Mutating a nanobody against a Comamonadaceae acyl carrier protein

The starting design is a 120-residue nanobody (VHH) that sets its three CDR loops and part of its framework against a largely helical face of an acyl carrier protein from Comamonadaceae. Structures and binding effects here all come from computation, not measurement.

Target: MSHPQLPTIQRIISESLLIPADRIALENPIAGLHNIDSLSFEMIIVAMEAESGKSIEPENLMPLKTVGDLADLLNKLKQTS

Starting design: QVQLQESGGGSVQAGGSLRLSCVASGSTSGIILTDWYRQAPGKQRELVAGIFADGSTVYGDFVKGRFTISRDNAKNTVYLQMDSLKPEDTAVYYCAALSYRGRRLDAGYWGHGTQVTVSS

Predicted starting complex, target first:
Amino acid sequence: MSHPQLPTIQRIISESLLIPADRIALENPIAGLHNIDSLSFEMIIVAMEAESGKSIEPENLMPLKTVGDLADLLNKLKQTS
Amino acid sequence: QVQLQESGGGSVQAGGSLRLSCVASGSTSGIILTDWYRQAPGKQRELVAGIFADGSTVYGDFVKGRFTISRDNAKNTVYLQMDSLKPEDTAVYYCAALSYRGRRLDAGYWGHGTQVTVSS
């Protein structure tokens, strides 16, 4: 089963970290992504905010652990309003 | 606001060890990720290590198991244990943080740096 936001989250992460999109899977830990640091993680979050048109609040960001969690959050943001 | 202060730098012989400390003060509950970077003269800044709020860690490729990042939440301190030091590790080491300031995420928090010098 594919995740509806997988292609989008792959693109966002690939562009922010400069890694191939096909190397990015839902089960990957965020901390395991190549080139992840404070600046690139901020870029990912800002890109998700731009993609959804919504702000991401601290309580929704701090519990996230995997790429799948980012995809779930993005999906939820796009479905609100 | 978050303020970051590095300490623990100094001079050691190759093969030696140092432990760097980064003490955070101010509104520290919003810190998402704390990083160590280094910059040698004439070189680009590079990631050494980072630790997320959940304790997950990242390391720069050059570390190869020689350095360990850790955190003591009671002291608001992130440590970088540096073992098997090489002359190539000579640089200024900076602590940096990604933190919320209110409801805005900001990666602009930096310490002043601490010098590490490794002699052959």

Numbering runs sequentially along each chain, without an antibody scheme. In CDR1, I32 touches target F41 and M62, while L33 and D35 meet target S38. Framework Y37 and L47 rest against target D37. In CDR2, F52 covers target I30, A31 and F41. In CDR3, L98 lies across target S38, F41 and E42, and Y100 reaches target P58 and L61. This design is the first lead, and each mutant is built on and compared with the current lead.

The first mutant combines Y100→F, L105→I and A107→S in CDR3. Y100 hydrogen-bonds to the backbone of target I56, L105 touches target I45, and A107 touches target E42. Predicted binding is steady, and the lead stays. F100 loses the hydrogen bond but keeps target P58 and L61, I105 keeps target I45, and S107 hydrogen-bonds to target E42. Either these changes are minor or they cancel.

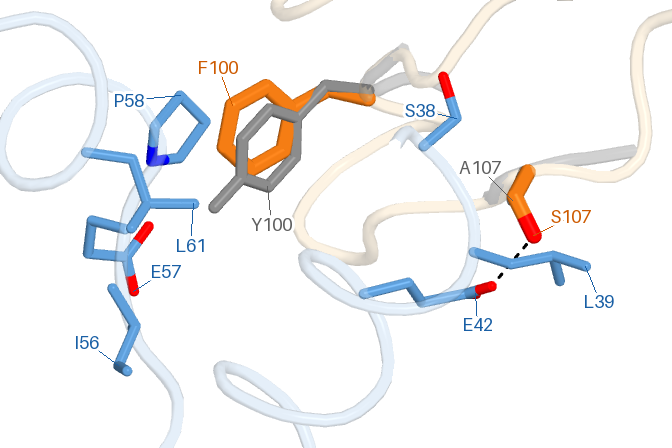
Y100→F and A107→S near target E42, I56, P58 and L61, with old side chains gray, new ones orange and target residues blue. The close-ups each come from a single predicted structure, whose polar contacts are dashed; a bond that most other predictions lack is treated as absent in the text.

Next are D35→E, Y100→F and R103→W. D35 hydrogen-bonds to the side chain and backbone of target S38, Y100 to target I56, and R103 forms a salt bridge with target E57. This variant's interface is predicted to bind far worse, with no reliable placement on the target. Since F100 was tolerated before, suspicion falls on the longer acid at 35 or the bulky tryptophan.

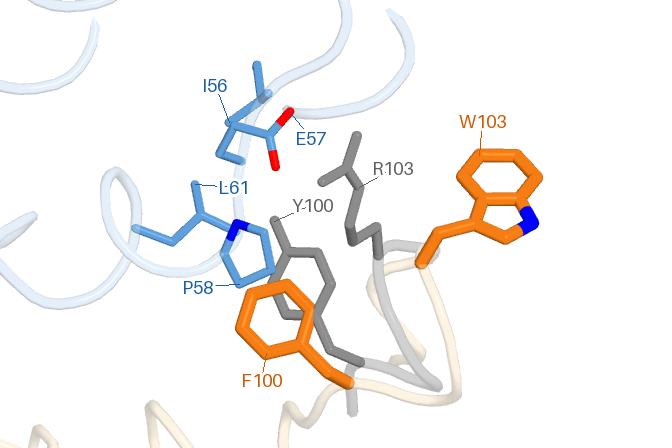
Y100→F and R103→W near target I56, E57, P58 and L61.

S29→A, R103→K and A107→L alter a serine that grazes target M62, the arginine paired with target E57, and the alanine against target E42. They likely make a looser binder. K103 keeps the salt bridge, but L107 meets target L39 instead of E42, and L98 leaves target S38. The larger leucine may be nudging CDR3 aside.

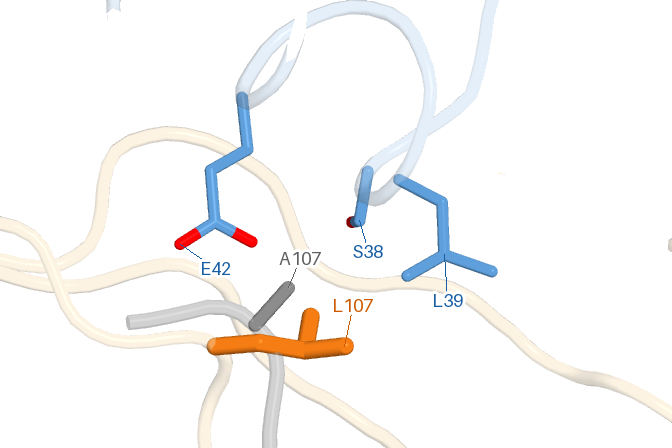
A107→L near target S38, L39 and E42.

F52→W and Y100→W enlarge the rings facing target I30, A31 and F41 and target P58 and L61. Predicted binding is much lower. Both tryptophans keep those partners, but W100 lacks the hydrogen bond, V58 loses target A31 and I36, and I32 loses target M62. The added bulk may hold neighbouring residues off the surface.

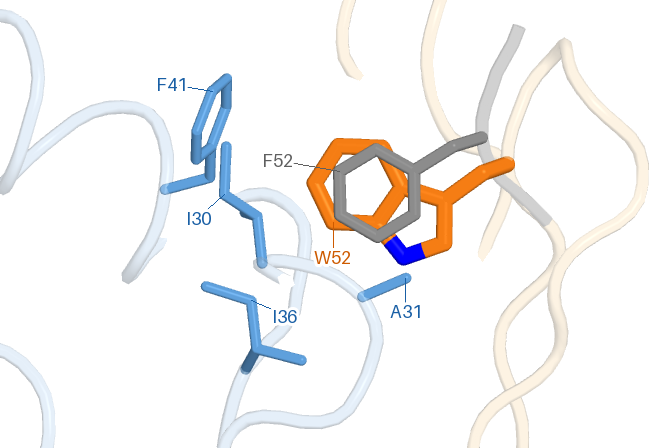
F52→W near target I30, A31, I36 and F41.

V58→K and L105→I replace a CDR2 valine on target A31 and I36 and the leucine on target I45. The modelled interface binds better, and this becomes the current lead. K58 lies along target I36 and D37, I105 keeps target I45, and A107 gains target S38. Lysine offers a hydrocarbon stem and a positive tip that may suit this acidic neighbourhood, though no salt bridge appears and neither mutation is tested alone.

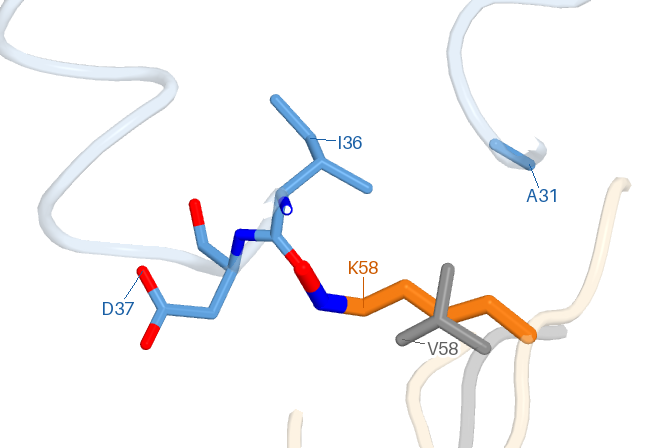
V58→K near target A31, I36 and D37.

D54→S and G108→P change a CDR2 aspartate salt-bridged to target K65 and a CDR3 glycine with no regular partner. The pair likely gives a tighter binder, and both are carried forward. S54 rests against target K65 and hydrogen-bonds to the backbones of target M62 and L64. P108 sits on target S38 and L39, L33 gains target F41, and D106 no longer lies close to the like-charged target E42. Closer CDR2 contact and a stiffer CDR3 could each contribute.

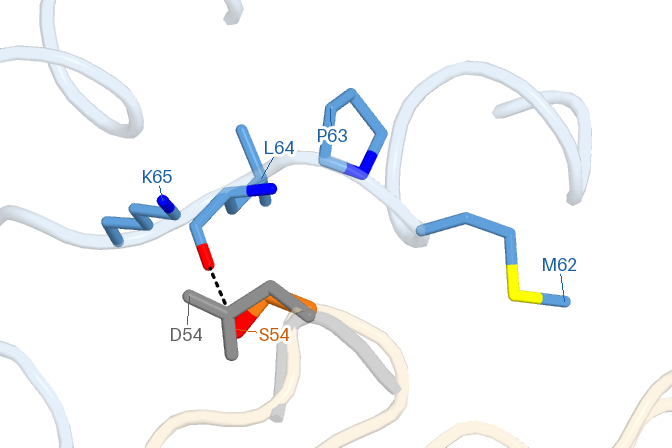
D54→S near target M62, P63, L64 and K65.

Y100→F, I105→V and P108→T affect the hydrogen bond to target I56, the contacts with target E42 and I45, and those with target S38 and L39. Computed binding is lower, so the lead holds. F100 loses its hydrogen bond and the shorter V105 misses target I45. T108 hydrogen-bonds to target E42 but leaves S38. The new bond apparently does not repay the lost packing or rigidity.

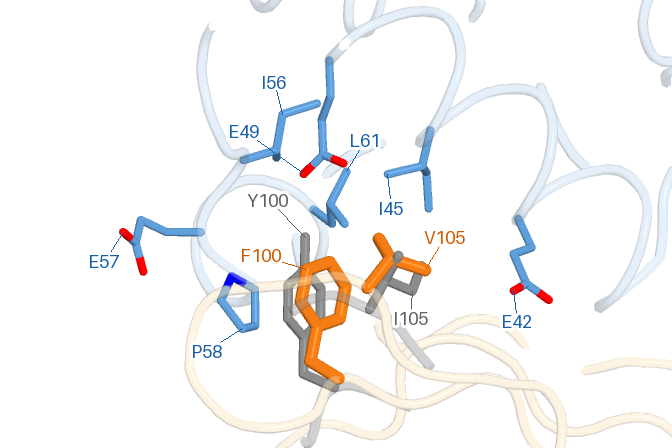
Y100→F and I105→V near target E42, I45, I56, P58 and L61.

T57→P and K58→E change a threonine that brushes target A31 and the lysine now on target A31 and I36. This interface is expected to bind worse. Both positions keep their partners, but S54 loses its backbone bond to target M62. Proline may distort CDR2, or glutamate may be repelled by nearby target D37.

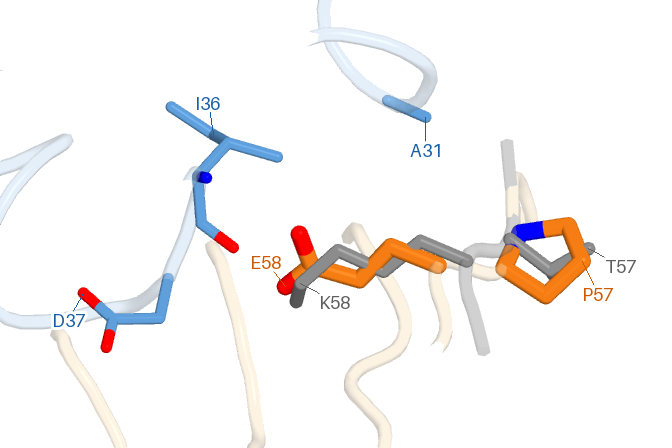
T57→P and K58→E near target A31, I36 and D37.

S56→T and A107→V add branching at positions that only skim the target, the former at A31 and K65 and the latter at E42. They likely make a much looser binder. T56 now rests against target K65, and V107 remains marginal. The contacts do not explain so large a drop.

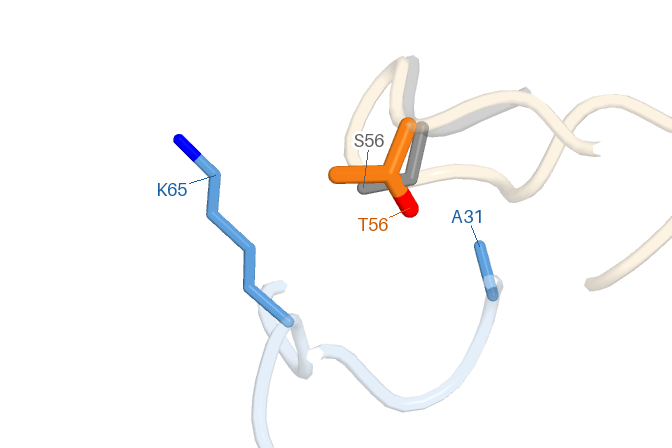
S56→T near target A31 and K65.

Y100→V and R103→H replace the tyrosine bonded to target I56 and the arginine paired with target E57. Predicted binding is steady, and neither is adopted. V100 still touches target P58 and L61, and H103 hydrogen-bonds to target E57. Nonpolar contact seems to matter more at 100 than the hydroxyl, and the salt bridge at 103 looks replaceable.

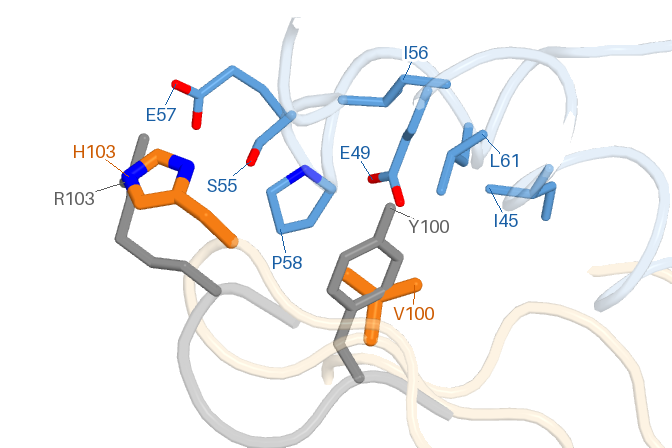
Y100→V and R103→H near target I56, E57, P58 and L61.

K58→R and P108→E alter the residues on target A31 and I36 and on target S38 and L39. The modelled interface binds far worse. R58 keeps its partners and adds a hydrogen bond to the backbone of target I36. E108 hydrogen-bonds to target S38 but leaves L39, and L33 loses target F41. Trading nonpolar contact for an acid on an already acidic face is a plausible cause.

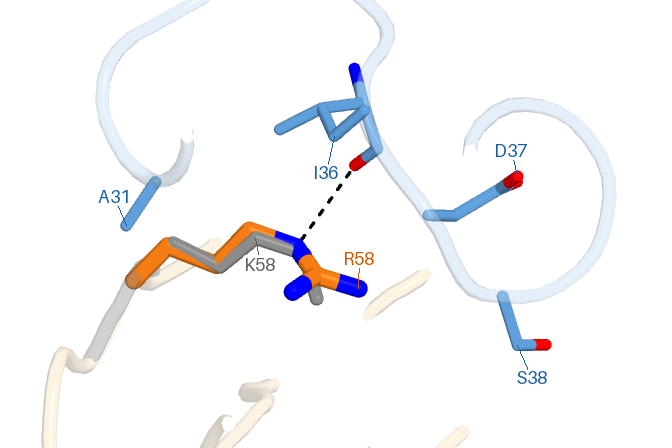
K58→R near target A31, I36, D37 and S38.

The next mutant carries L33→I, F52→Y and Y100→N. L33 spans target D37, S38 and F41, F52 covers target I30, A31 and F41, and Y100 lies on target P58 and L61. The result is likely a far looser binder. I33 loses target D37, N100 keeps only target P58, and both Y52 and I32 come away from target F41. Thinner hydrophobic coverage probably accounts for much of this.

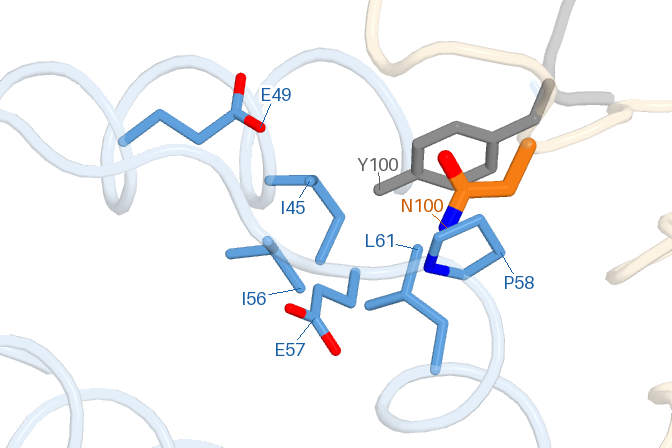
Y100→N near target I56, E57, P58 and L61.

S54→D and K58→F change the serine bonded to target M62 and L64 and the lysine on target A31 and I36. Predicted binding holds level, and the lead is unchanged. D54 trades those bonds for its old salt bridge with target K65, while F58 covers target A31, I36 and D37. Position 58 therefore seems not to require a positive charge, although the two mutations could offset each other.

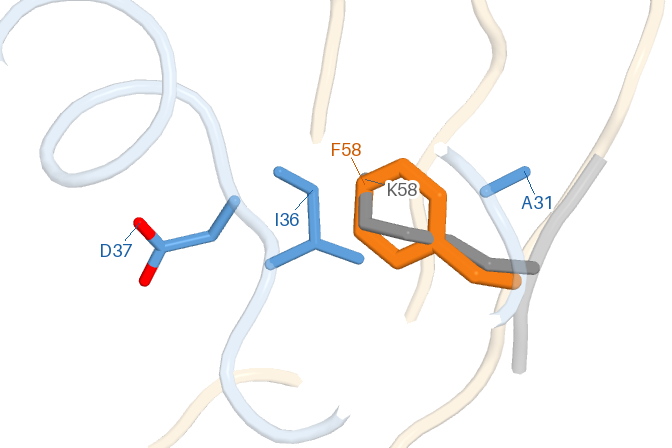
K58→F near target A31, I36 and D37.

L33→V and D106→V replace the leucine across target D37, S38 and F41 and an aspartate at the fringe of target E42. The computed interface binds no differently, so the lead stays. V33 keeps only target F41, and V106 remains peripheral. The F41 contact may be the valuable one, unless removing the acid masks a loss.

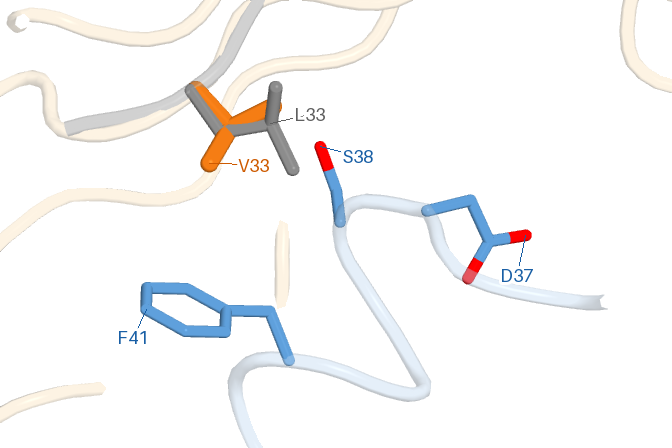
L33→V near target D37, S38 and F41.

I31→K and S54→G change a CDR1 isoleucine that lightly meets target M62 and the serine lying along target M62, L64 and K65. They likely give a much looser binder, whose position on the target is uncertain. Lysine might disrupt CDR1 packing or glycine might slacken CDR2, but there are no dependable contacts to check.

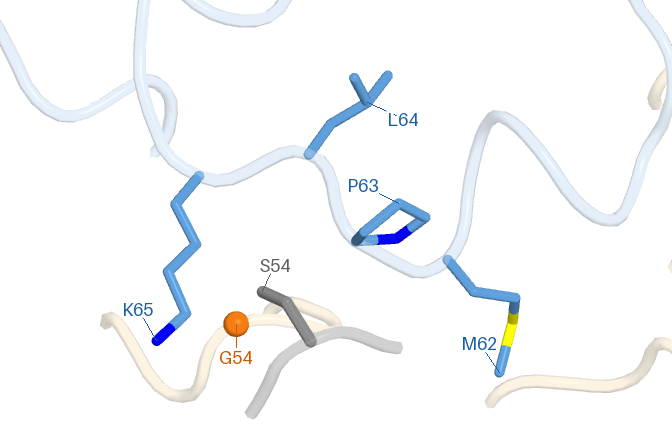
S54→G near target M62, P63, L64 and K65.

G30→S, T34→M and S99→A involve a glycine that grazes target M62 and two residues with no lasting target contact. Predicted binding is higher, and all three enter the current lead. S30 brushes target P58 and M62, M34 and A99 still have no steady partner, and I32 gains target P58. The effect may be indirect, through better support of the loops, and cannot be assigned to one mutation.

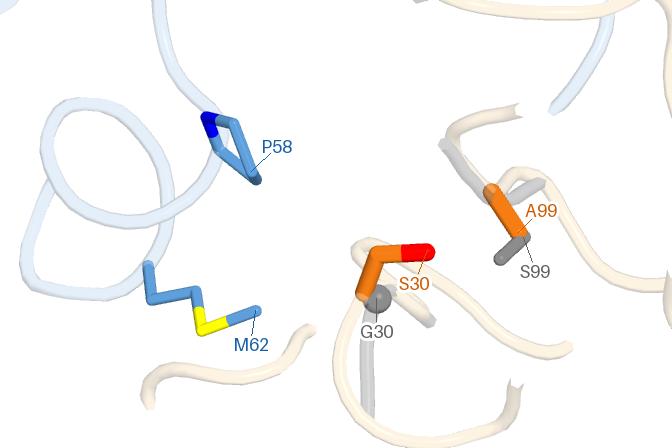
G30→S and S99→A, with target P58 and M62.

F52→Y and S54→F alter the ring on target I30, A31 and F41 and the serine against target M62 and K65. This interface is predicted to bind far worse, and no trustworthy arrangement emerges. A hydroxyl may be unwelcome in the nonpolar patch, and phenylalanine may be too large so near the target's backbone.

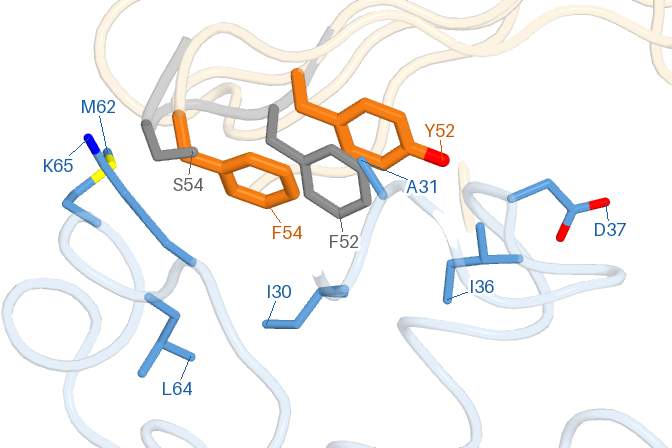
F52→Y and S54→F near target I30, A31, M62, L64 and K65.

L33→H, F52→L and S56→G replace two residues touching target F41 and the serine skimming target A31 and K65. They likely make a far looser binder. H33 keeps target D37 and F41 and hydrogen-bonds to S38, L52 keeps all its partners, and Y100 loses packing against target I56. The contacts explain little, though leucine may fill the patch less well than a flat ring.

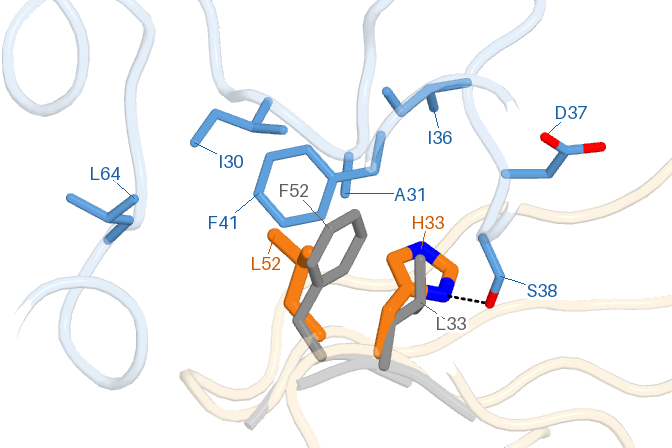
L33→H and F52→L near target I30, A31, D37, S38 and F41.

S29→N and D35→M change the serine at the edge of target M62 and the aspartate hydrogen-bonded to target S38. Predicted binding is much lower, and the complex cannot be modelled with confidence. Methionine cannot reproduce those bonds. Together with the earlier glutamate mutant, this suggests that position 35 needs a short polar side chain.

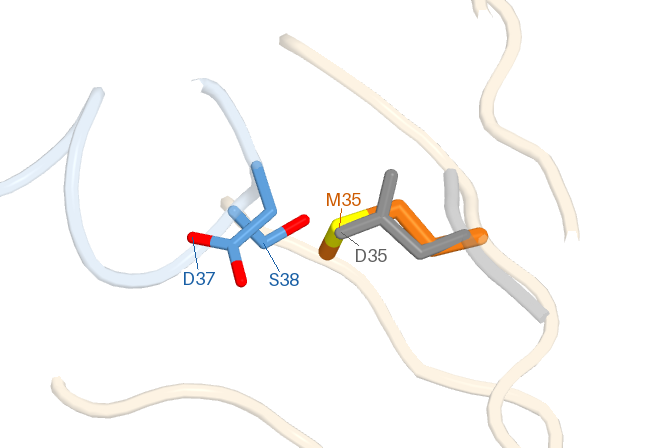
D35→M near target D37 and S38, with the variant laid onto the earlier design's pose.

The best design overall carries G30→S, T34→M, D54→S, V58→K, S99→A, L105→I and G108→P. It is predicted to bind far better than the start, with a confidently modelled interface.

Final design: QVQLQESGGGSVQAGGSLRLSCVASGSTSSIILMDWYRQAPGKQRELVAGIFASGSTKYGDFVKGRFTISRDNAKNTVYLQMDSLKPEDTAVYYCAALAYRGRRIDAPYWGHGTQVTVSS

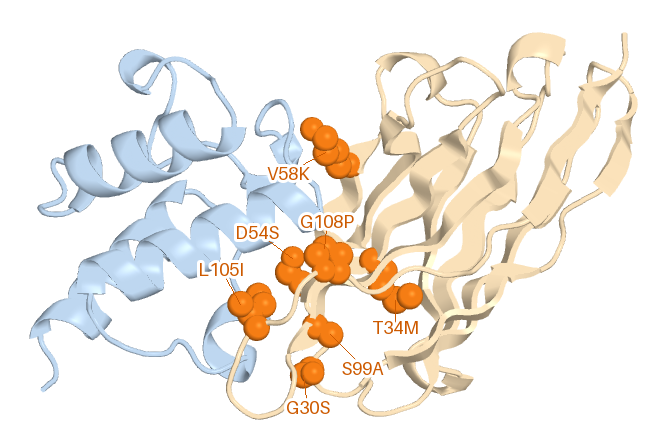
The whole final complex, with the target pale blue, the binder pale orange and side chains that differ from the start as orange spheres.

The predictions favor a binder that covers target F41 with nonpolar side chains at I32, L33, F52 and L98, and meets target S38 and D37 with hydrogen bonds from D35 and Y37. Phenylalanine at 52 and aspartate at 35 look most worth preserving, since every mutant replacing either has a large predicted loss, though always alongside other mutations.

Around this core, the predictions favor serine or aspartate at 54 beside target K65, lysine or phenylalanine at 58 along target I36, and a side chain at 100 with nonpolar surface for target P58 and L61. They also favor a hydrogen-bond donor at 103 for target E57, isoleucine or leucine at 105 for target I45, proline at 108 for target S38 and L39, and the S30, M34 and A99 combination. They argue, tentatively, against new acids at 58 or 108, bulkier hydrophobic residues at 107, tryptophan at the aromatic positions, and hydrogen bonds gained at the cost of nonpolar packing.